# A minibinder for the DUF6817 domain protein of Tsukamurella

The target is a DUF6817 domain-containing protein from Tsukamurella, and the binder is a minibinder of 63 residues. All structures and outcomes described here are computed, not measured, and whether any of these designs really binds is unknown.

Target sequence: MEAGTEWLDSHGAGRVAHPGGTLRDHLLRVADRLAAWRLPQTVQAAGLTHAAYGTAGFDDGLIPFTARDELRAVIGEDAENVVYQYGACDRSTSYPQFPGRAPFVLKDRFTGRELTLTDAETRAFVALTFANEIDVMQHNSALAQQHGNTLHALALTSQHWLPPAAHPDLPLLLAG

Starting design: MSERKRKLLRAPIRALRRVAKERGISGDNPKAYKEMREFFQSRGFNFSEKEFQEELKEVEKEE

Predicted starting complex, target first:
Amino acid sequence: MEAGTEWLDSHGAGRVAHPGGTLRDHLLRVADRLAAWRLPQTVQAAGLTHAAYGTAGFDDGLIPFTARDELRAVIGEDAENVVYQYGACDRSTSYPQFPGRAPFVLKDRFTGRELTLTDAETRAFVALTFANEIDVMQHNSALAQQHGNTLHALALTSQHWLPPAAHPDLPLLLAG
Amino acid sequence: MSERKRKLLRAPIRALRRVAKERGISGDNPKAYKEMREFFQSRGFNFSEKEFQEELKEVEKEE
């Protein structure tokens, strides 16, 4: 966690605006939520750095997607794999897979190829997705009004991918 | 629309209808369907109203 936080600071995450403060603030809250859900350190580190390659339709990230060795050196290969999968996902087909029981097949927007996730990678991807969406909905009431009901329904029908500790937080997707 | 896309569209329709059933309300909720379409379109998962209605009918047959 300390090495990941230092890495974020060296890449200017504290100077990027984001709902609820800065990108750094957002990333720390996401990592803290994953820790509260008792997910492994690798998933927590992935949450902390999940913006490294950007998010489809949102931002360009902190480093190019071709610089994967840089992040691997900081958070380890397993954690970086989760970050890559999250950033590479074009998101057009990920959310509809969430209610199902099969591990996910994601479209990699960087290479145009498919990423076939393992069961463990699917669980990490779903947890990271909802930890991120909860933070966004909590700090952007317009988005919570527009999308909170849909995200909440998806989360309820996808609980089988999530640790039990996540379940009490799912209503936080809803507008207050 | 491909068979894979049809399956991907039906899953969230089932999700909304399951949640409605658990809450004891109608599964035919036009506002919830509009919100779902807006969400998926905002993520790049695009489909027409006709395509949506076709898959809704398939989900209704399962019930």
């Amino acid at each position: 966690m300390e090495a990941g936080t230092e890495w974020l600071d060296s890449h200017g995450a504290g100077r990027v605006a984001h709902p609820g403060g800065t990108l750094r603030d957002h990333l720390l809250r996401v990592a803290d939520r994953l820790a509260a859900w008792r997910l492994p350190q690798t998933v927590q580190a992935a949450g902390l750095t999940h913006a490294a390659y950007g998010t489809a339709g949102f931002d360009d990230g902190l480093i190019p997607f071709t610089a994967r060795d840089e992040l691997r050196a900081v958070i380890g290969e397993d954690a970086e794999n989760v970050v890559y999968q999250y950033g590479a996902c074009d998101r057009s087909t990920s959310y509809p897979q969430f209610p199902g029981r099969a591990p996910f097949v994601l479209k990699d927007r960087f290479t145009g190829r498919e990423l076939t996730l393992t069961d463990a990678e699917t669980r990490a991807f779903v947890a990271l997705t909802f930890a991120n969406e909860i933070d966004v909905m909590q700090h952007n009431s317009a988005l919570a009004q527009q999308h909170g009901n849909t995200l909440h329904a998806l989360a309820l029908t996808s609980q089988h991918w999530l640790p039990p500790a996540a379940h009490p937080d799912l209503p936080l997707l809803l507008a207050g | 629309m491909s068979e894979r896309k049809r399956k991907l569209l039906r899953a969230p329709i089932r999700a909304l209808r399951r949640v409605a059933k658990e809450r004891g309300i109608s599964g035919d909720n036009p506002k919830a369907y509009k919100e779902m379409r807006e969400f998926f379109q905002s993520r790049g998962f695009n489909f027409s109203e006709k395509e949506f209605q076709e898959e809704l009918k398939e989900v209704e047959k399962e019930e």

## The starting design and how it sits

The binder lays two helices and a following loop on the target, mostly over target helices, with the target's loop residue P99 at one edge.

On helix 1, the binder's L8 rests on the target's T93, P96 and Q97. A11 sits against P99, P12 against P96, and A15 and R18 against T157, while V19 reaches A153 and L156. Two polar contacts flank this strip: R4 forms a salt bridge with E114, and R23 hydrogen-bonds to H152.

On helix 2, F39 nestles among the target's Y95, H147, T150 and L151, and F40 covers Y95, P96 and L154. E35 hydrogen-bonds to N149, and the backbone of M36 does the same to T150. R43 pairs with E133 but also lies close to R91, another positive charge. In the loop, F45 covers S92 and P96.

Each design below starts from the running best, which at first is this one.

## A15V + F39L

This design makes two edits. A15, on helix 1, is a small residue against the target's T157. F39, on helix 2, is an aromatic one among Y95, H147, T150 and L151.

Together the edits are predicted to be strongly deleterious, so the starting design remains the running best. The model no longer finds a clear placement for the binder, which leaves no new contacts to read. Extra bulk at 15 and a lost ring at 39 are both plausible causes, and this design cannot separate them.

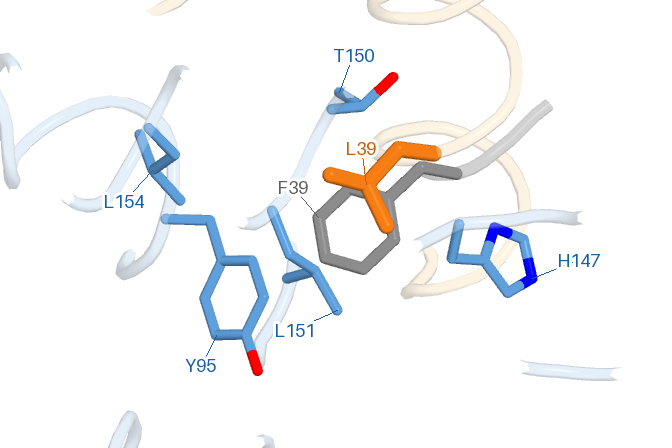
Close-up of F39L, with the old side chain in gray, the new one in orange, and the target's Y95, H147, T150, L151 and L154 in blue. The close-ups each come from a single predicted structure, whose polar contacts are dashed; the discussion ignores those that don't recur across predictions.

## R23A

R23 sits toward the end of helix 1, where it hydrogen-bonds to the target's H152. The edit cuts this long, charged side chain back to a methyl group.

The edit is predicted to be beneficial, and R23A becomes the running best. A23 has no lasting contact with the target, and R43 no longer rests on R91. The contacts show only losses, so they do not explain the gain. At most, they suggest that the bond to H152 was not needed.

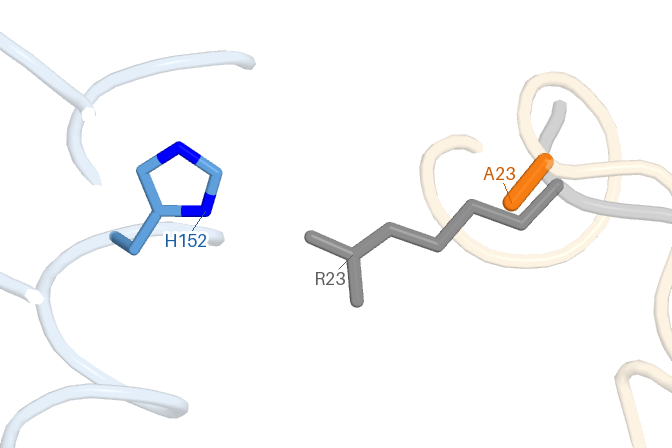
Close-up of R23A with the target's H152.

## P12L

P12 lies in the middle of the helix 1 strip, against the target's P96. Leucine is also greasy, but longer and more flexible.

P12L is predicted to be strongly harmful here, and the running best stays as it was. L12 keeps P96 and adds P99, and R43 regains R91 along with a backbone hydrogen bond to S92. In exchange, R4 loses its salt bridge with E114, L8 leaves T93, and F39 leaves L154. With gains and losses this mixed, the contacts do not account for so large a drop.

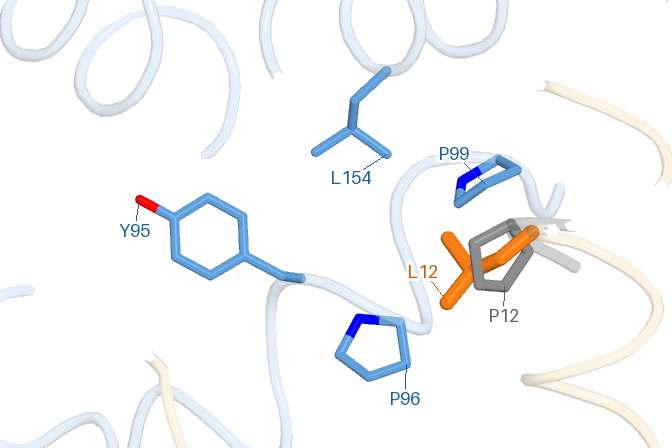
Close-up of P12L with the target's Y95, P96, P99 and L154.

## L8F + A11T

L8 covers the target's T93, P96 and Q97, while A11, one turn along, only grazes P96 and P99. The first edit brings in a larger aromatic side chain, the second a slightly larger and more polar one.

The prediction for the pair is strongly deleterious, and it is not carried forward. F8 holds the same three residues as L8 did, and T11 sits against P99. R43 again reaches R91 and the backbone of S92, but P12 comes away from P96. The added bulk may be crowding P12, though the pair alone does not show which edit matters.

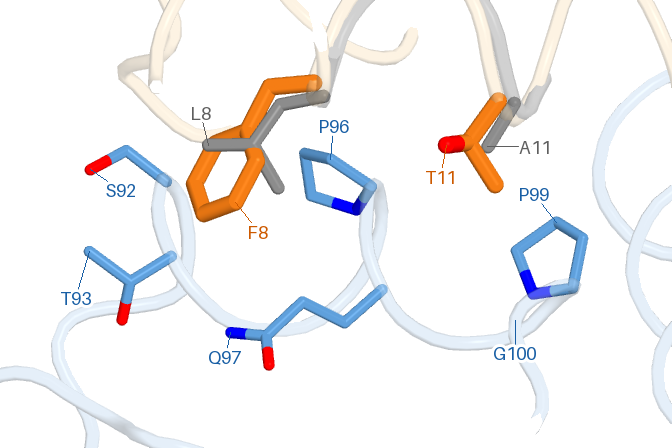
Close-up of L8F and A11T with the target's S92, T93, P96, Q97, P99 and G100.

## L8F

This design makes the phenylalanine edit alone, with A11 left in place. L8 again starts out on T93, P96 and Q97.

By itself, L8F is still predicted to be strongly harmful, and the running best is unchanged. F8 keeps P96 and Q97 but loses T93. P12 leaves P96 once more, and R43 gains its backbone bond to S92. In this background, then, L8F is enough to do the damage without A11T, probably because the ring is too large for the space beside P12.

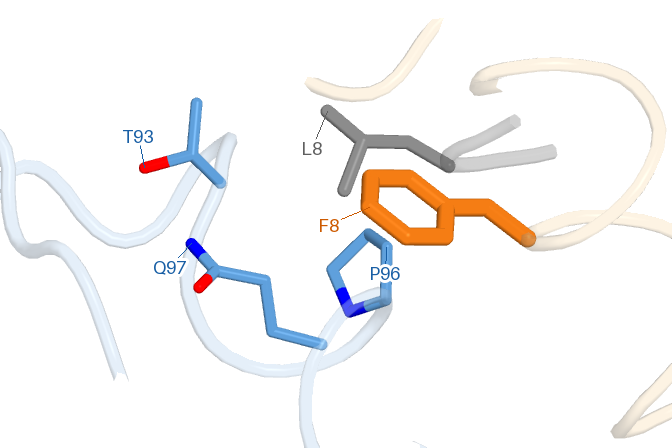
Close-up of L8F with the target's T93, P96 and Q97.

## F45L

F45 is in the loop after helix 2, with its ring over the target's S92 and P96. Leucine stays greasy but is smaller and has no ring.

The edit is predicted to be strongly deleterious, and F45 stays. L45 makes only slight contact with S92 and none with P96. Elsewhere, R4 loses E114, L8 loses Q97 and A15 loses P99, while R43 picks up R91 and the backbone of S92. Leucine is probably too small to replace the broad aromatic face that covered P96.

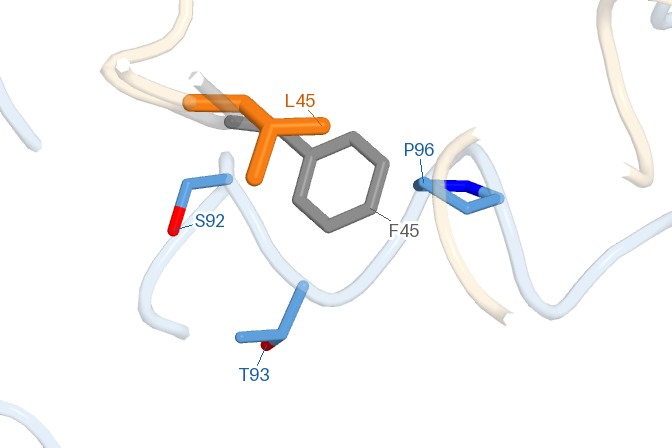
Close-up of F45L with the target's S92, T93 and P96.

## A15Q

A15 faces the target from the middle of helix 1, touching P99 and T157. Glutamine is much longer and carries a polar end.

A15Q is predicted to be strongly harmful, and the running best holds. The model loses any clear placement of the binder, so there are no new contacts to describe. The likely reason is size: a small residue fits closely here, and a long one would push the helix away.

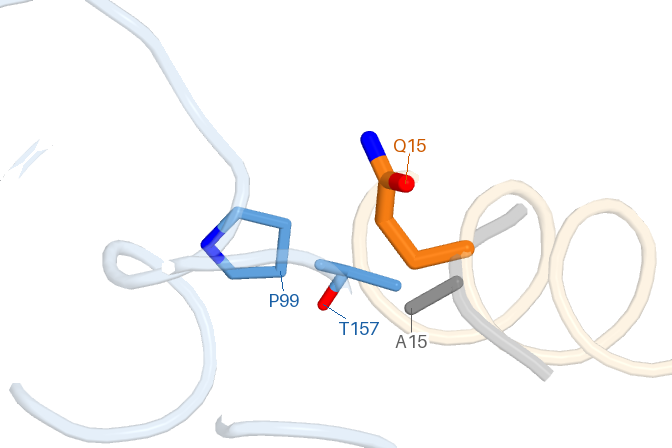
Close-up of A15Q with the target's P99 and T157.

## P12L + N46P

P12L returns, now joined by an edit in the loop. P12 sits against the target's P96, as before, and N46 has no lasting contact with the target.

This time the prediction is beneficial, and P12L + N46P joins R23A in the running best. The binder shifts on the target, and L12 now lies against A153 and L154. L8 trades T93 and Q97 for Y95 and P99, and R4 gives up E114 to rest on Q97. P46 still touches nothing on the target.

A greasy leucine suits A153 and L154, which may be part of the gain. P12L alone did badly, however, and N46P has not been tried alone, so the credit belongs to the pair.

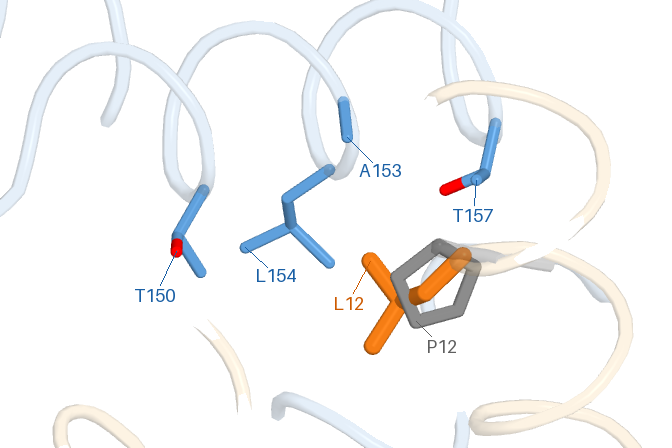
Close-up of P12L with the target's T150, A153, L154 and T157, the old binder laid onto the new pose.

## L8F + A11T on the shifted pose

The same two edits are now made in the new background. L8 touches the target's Y95, P96 and P99, and A11 touches P99 and T157.

Here the pair is predicted to be neutral, and the running best is kept. F8 holds all three of its residues and adds L154, and T11 keeps both of its own. V19 gains H152, and R43 gains F58 and a hydrogen bond to Y95. Against that, R4 loses Q97, L12 loses A153 and A15 loses L156. These gains and losses may roughly cancel.

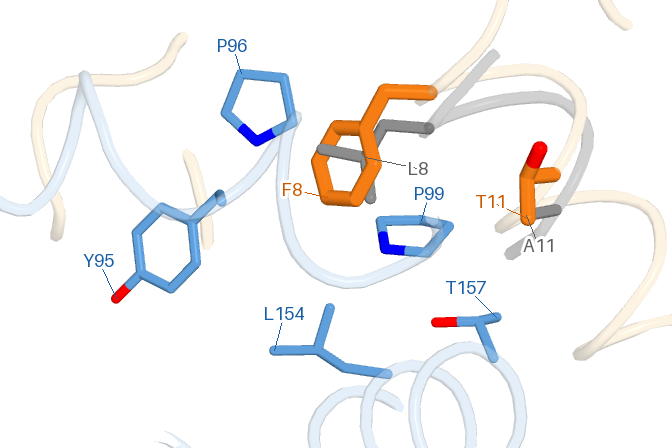
Close-up of L8F and A11T with the target's Y95, P96, P99, L154 and T157.

## A11T

This design keeps L8 and makes only the threonine edit. A11 starts out against P99 and T157.

Alone, A11T is predicted to be plainly deleterious, so alanine stays. T11 keeps T157 but loses P99; V19 gains H152 and A15 loses L156. Threonine's extra size and polarity probably suit the spot beside P99 less well. When F8 was also present, T11 kept P99 and the harm did not appear, so the two positions seem to depend on each other.

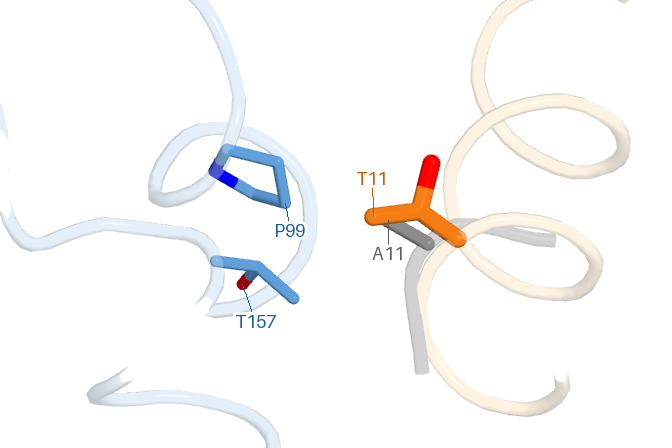
Close-up of A11T with the target's P99 and T157.

## A11R

The same alanine, still on P99 and T157, is now replaced by a long, positively charged residue.

A11R is predicted to be harmful, again plainly rather than drastically, and it is dropped. R11 finds no lasting contact, and the binder shifts. L8 goes back to T93 and leaves Y95 and P99, A15 takes over P99 and T157, and R4 loses Q97. A side chain this large probably cannot fit between the helix and the target, so the helix moves instead.

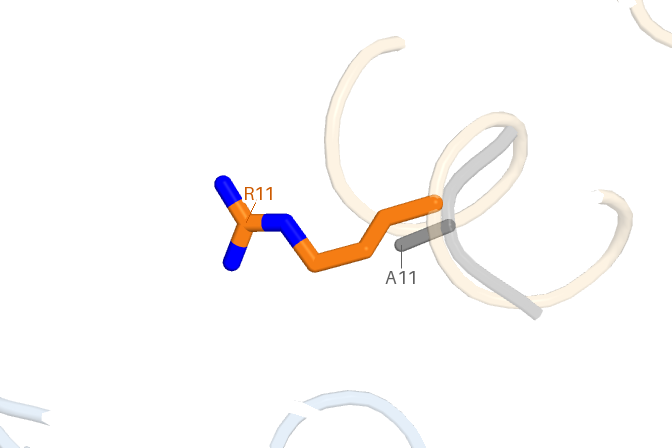
Close-up of A11R, the old binder laid onto the new pose, with no target residue close enough to be drawn.

## F39H

F39 is still surrounded by the target's Y95, H147, T150 and L151. Histidine keeps a ring, but a smaller and more polar one.

The edit is predicted to be strongly deleterious, and F39 stays. No clear placement of the binder survives. Only one residue changes here, so the result points directly at position 39. This mostly greasy pocket probably needs the full, nonpolar ring.

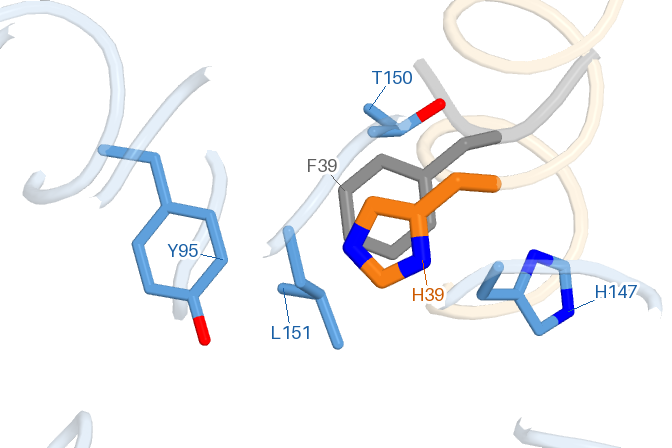
Close-up of F39H with the target's Y95, H147, T150 and L151.

## V19F

V19, further along helix 1, makes only light contact with the target's H152 and L156. Phenylalanine offers far more surface.

Even so, V19F is predicted to be strongly harmful, and the running best does not change. F19 does gain firm contact with L156 and T157, but the whole binder shifts. L8 swaps Y95 and P99 for T93, R4 loses Q97, A15 gains P99 and F40 gains P96. The larger ring probably wins its own contacts by forcing the helix out of place.

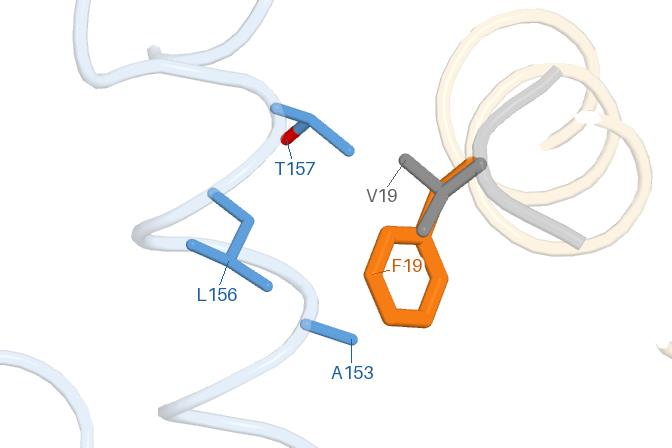
Close-up of V19F with the target's A153, L156 and T157, the old binder laid onto the new pose.

## L16F + R43M

L16, on helix 1, rests on the target's N149 and A153. R43, on helix 2, lies against Y95. One edit adds a ring, and the other replaces a charged side chain with a greasy one.

As a pair they are predicted to be strongly deleterious, and neither is kept. F16 spreads over T150, A153, L154 and T157, while M43 touches R91 and Y95 and forms a backbone hydrogen bond with S92. Meanwhile R4 loses Q97, L8 loses P99 and A11 loses T157. The bulk at 16 may be disturbing helix 1, but the edits were made together and the blame cannot be assigned.

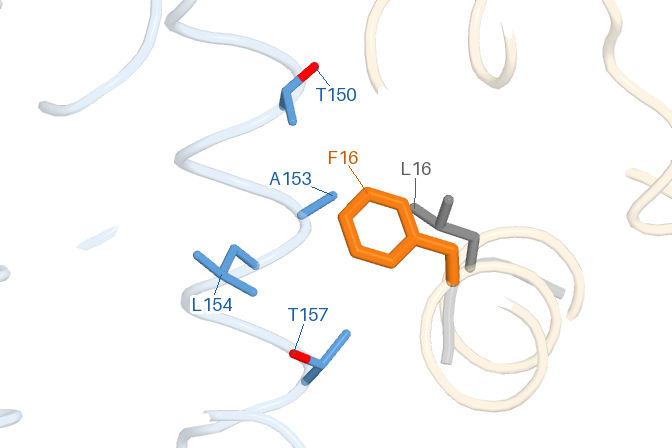
Close-up of L16F with the target's T150, A153, L154 and T157, the old binder laid onto the new pose.

## E35N

E35, on helix 2, hydrogen-bonds to the target's N149. Asparagine is shorter and has no charge.

The edit is predicted to be neutral, and E35 stays in the running best. N35 loses the bond and only brushes Q145, Q146 and T150. The bond to N149 therefore seems to add little to the predicted binding.

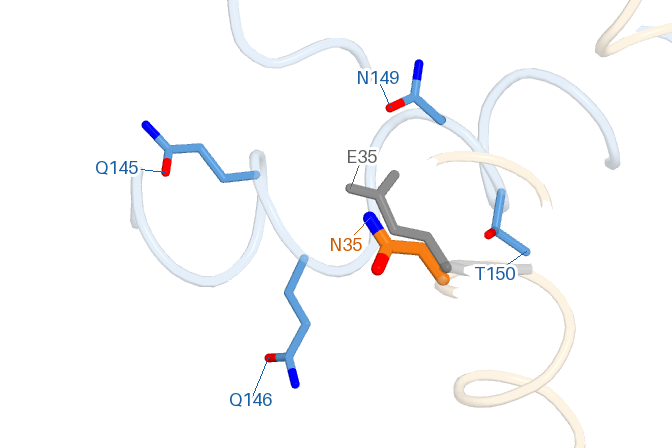
Close-up of E35N with the target's Q145, Q146, N149 and T150.

## R43I

R43 lies against the target's Y95, with the positively charged R91 nearby. Isoleucine is shorter, greasy and uncharged.

R43I is predicted to be helpful, and it becomes part of the running best. I43 rests on both R91 and Y95, although L8 and F40 each lose their contact with Y95. The likely reason is charge: the edit removes a positive side chain from beside R91 and puts a greasy one against the tyrosine.

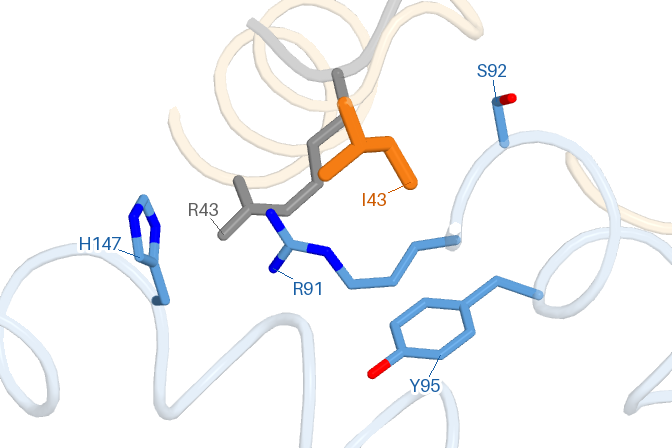
Close-up of R43I with the target's R91, S92, Y95 and H147.

## L8I + F45W

L8 now touches the target's P96 and P99, and F45 touches P96. Both edits are conservative, one swapping greasy side chains of equal size and the other enlarging an aromatic ring.

The pair is nevertheless predicted to be strongly harmful, and the running best stands. I8 keeps P96 and P99, W45 keeps P96, and A32 even gains N149. The contacts do not explain the result, and the two edits cannot be told apart.

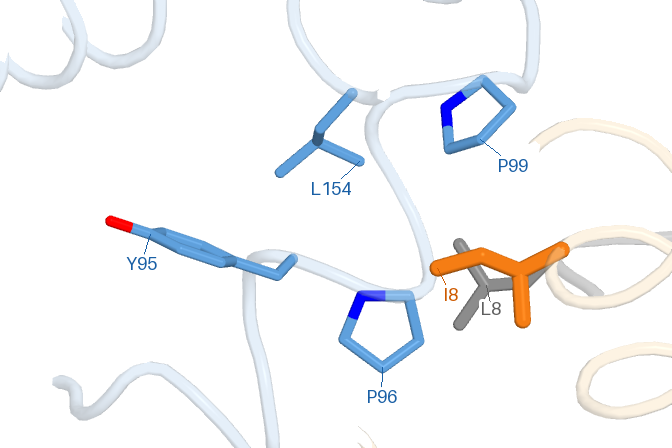
Close-up of L8I with the target's Y95, P96, P99 and L154.

## L8H + I43A

L8 is again on P96 and P99, and I43 is on R91 and Y95. Histidine makes position 8 polar, and alanine removes most of the side chain at 43.

Together these edits are predicted to be strongly deleterious, and both are dropped. The binder no longer has a clear placement. Each edit takes away greasy surface, which probably weakens the hold, but their shares are unknown.

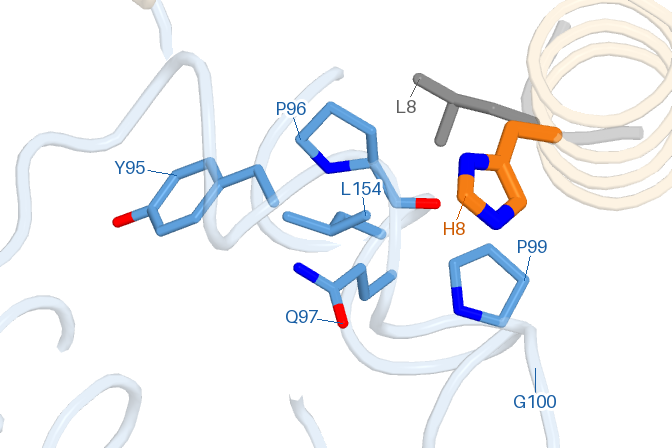
Close-up of L8H with the target's Y95, P96, Q97, P99, G100 and L154, the variant laid onto the earlier design's pose.

## E35N beside I43

E35N is made again, now with isoleucine at 43. E35 still hydrogen-bonds to the target's N149.

The edit is once more predicted to be harmless but no improvement, so E35 stays. N35 again only brushes Q145, Q146 and T150, and F45 gains S92. The bond to N149 looks as dispensable here as it did before.

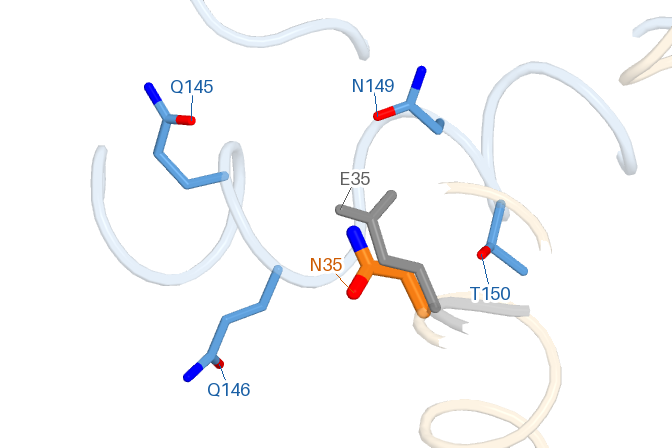
Close-up of E35N with the target's Q145, Q146, N149 and T150.

## The best design

The overall best is the design that R43I produced. It carries P12L, R23A, R43I and N46P, and it is predicted to be far better than the starting design.

Final design: MSERKRKLLRALIRALRRVAKEAGISGDNPKAYKEMREFFQSIGFPFSEKEFQEELKEVEKEE

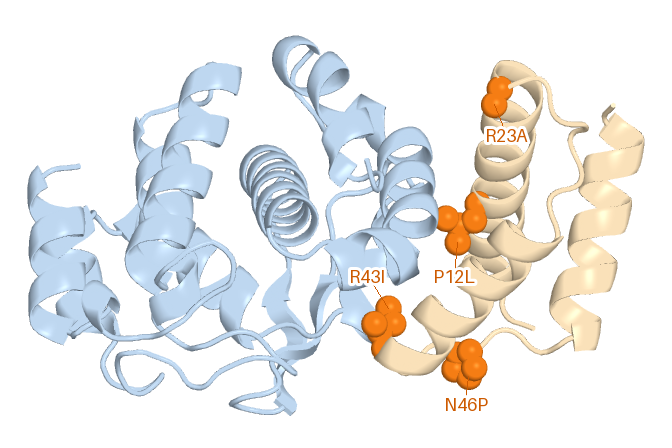
The whole final complex, with the target in pale blue, the binder in pale orange, and the side chains that differ from the start as orange spheres.

## What this target wants from a binder

The predictions favor a greasy, closely fitted surface over the target's Y95, P96, P99, T150, A153 and L154.

On helix 2, position 39 calls for phenylalanine. Histidine alone fails there, and leucine fails alongside A15V. Position 43 favors a greasy, uncharged side chain beside R91 and Y95. Isoleucine does better than arginine, while methionine and alanine were tried only with other edits, in designs that did badly. In the loop, position 45 favors phenylalanine over P96: leucine is too little, and tryptophan failed in a pair.

On helix 1, positions 11 and 15 call for alanine. Threonine at 11 was tolerated only with F8 on the shifted pose, and nothing larger has worked at 15. Leucine is the safest choice at 8, and leucine at 12 is favored only together with N46P. Phenylalanine at 19 is predicted to harm, and at 16 it is suspect, having been tested only beside R43M.

Polar contacts at the edges matter less. The hydrogen bonds from R23 and E35 can both go without predicted harm, and losing R23 even helps. What to avoid is bulk where helix 1 lies close to the target, polar residues in the greasy pocket, and positive charge beside R91. A new contact is no proof of a better design, since several edits gained contacts of their own while the rest of the binder lost its place.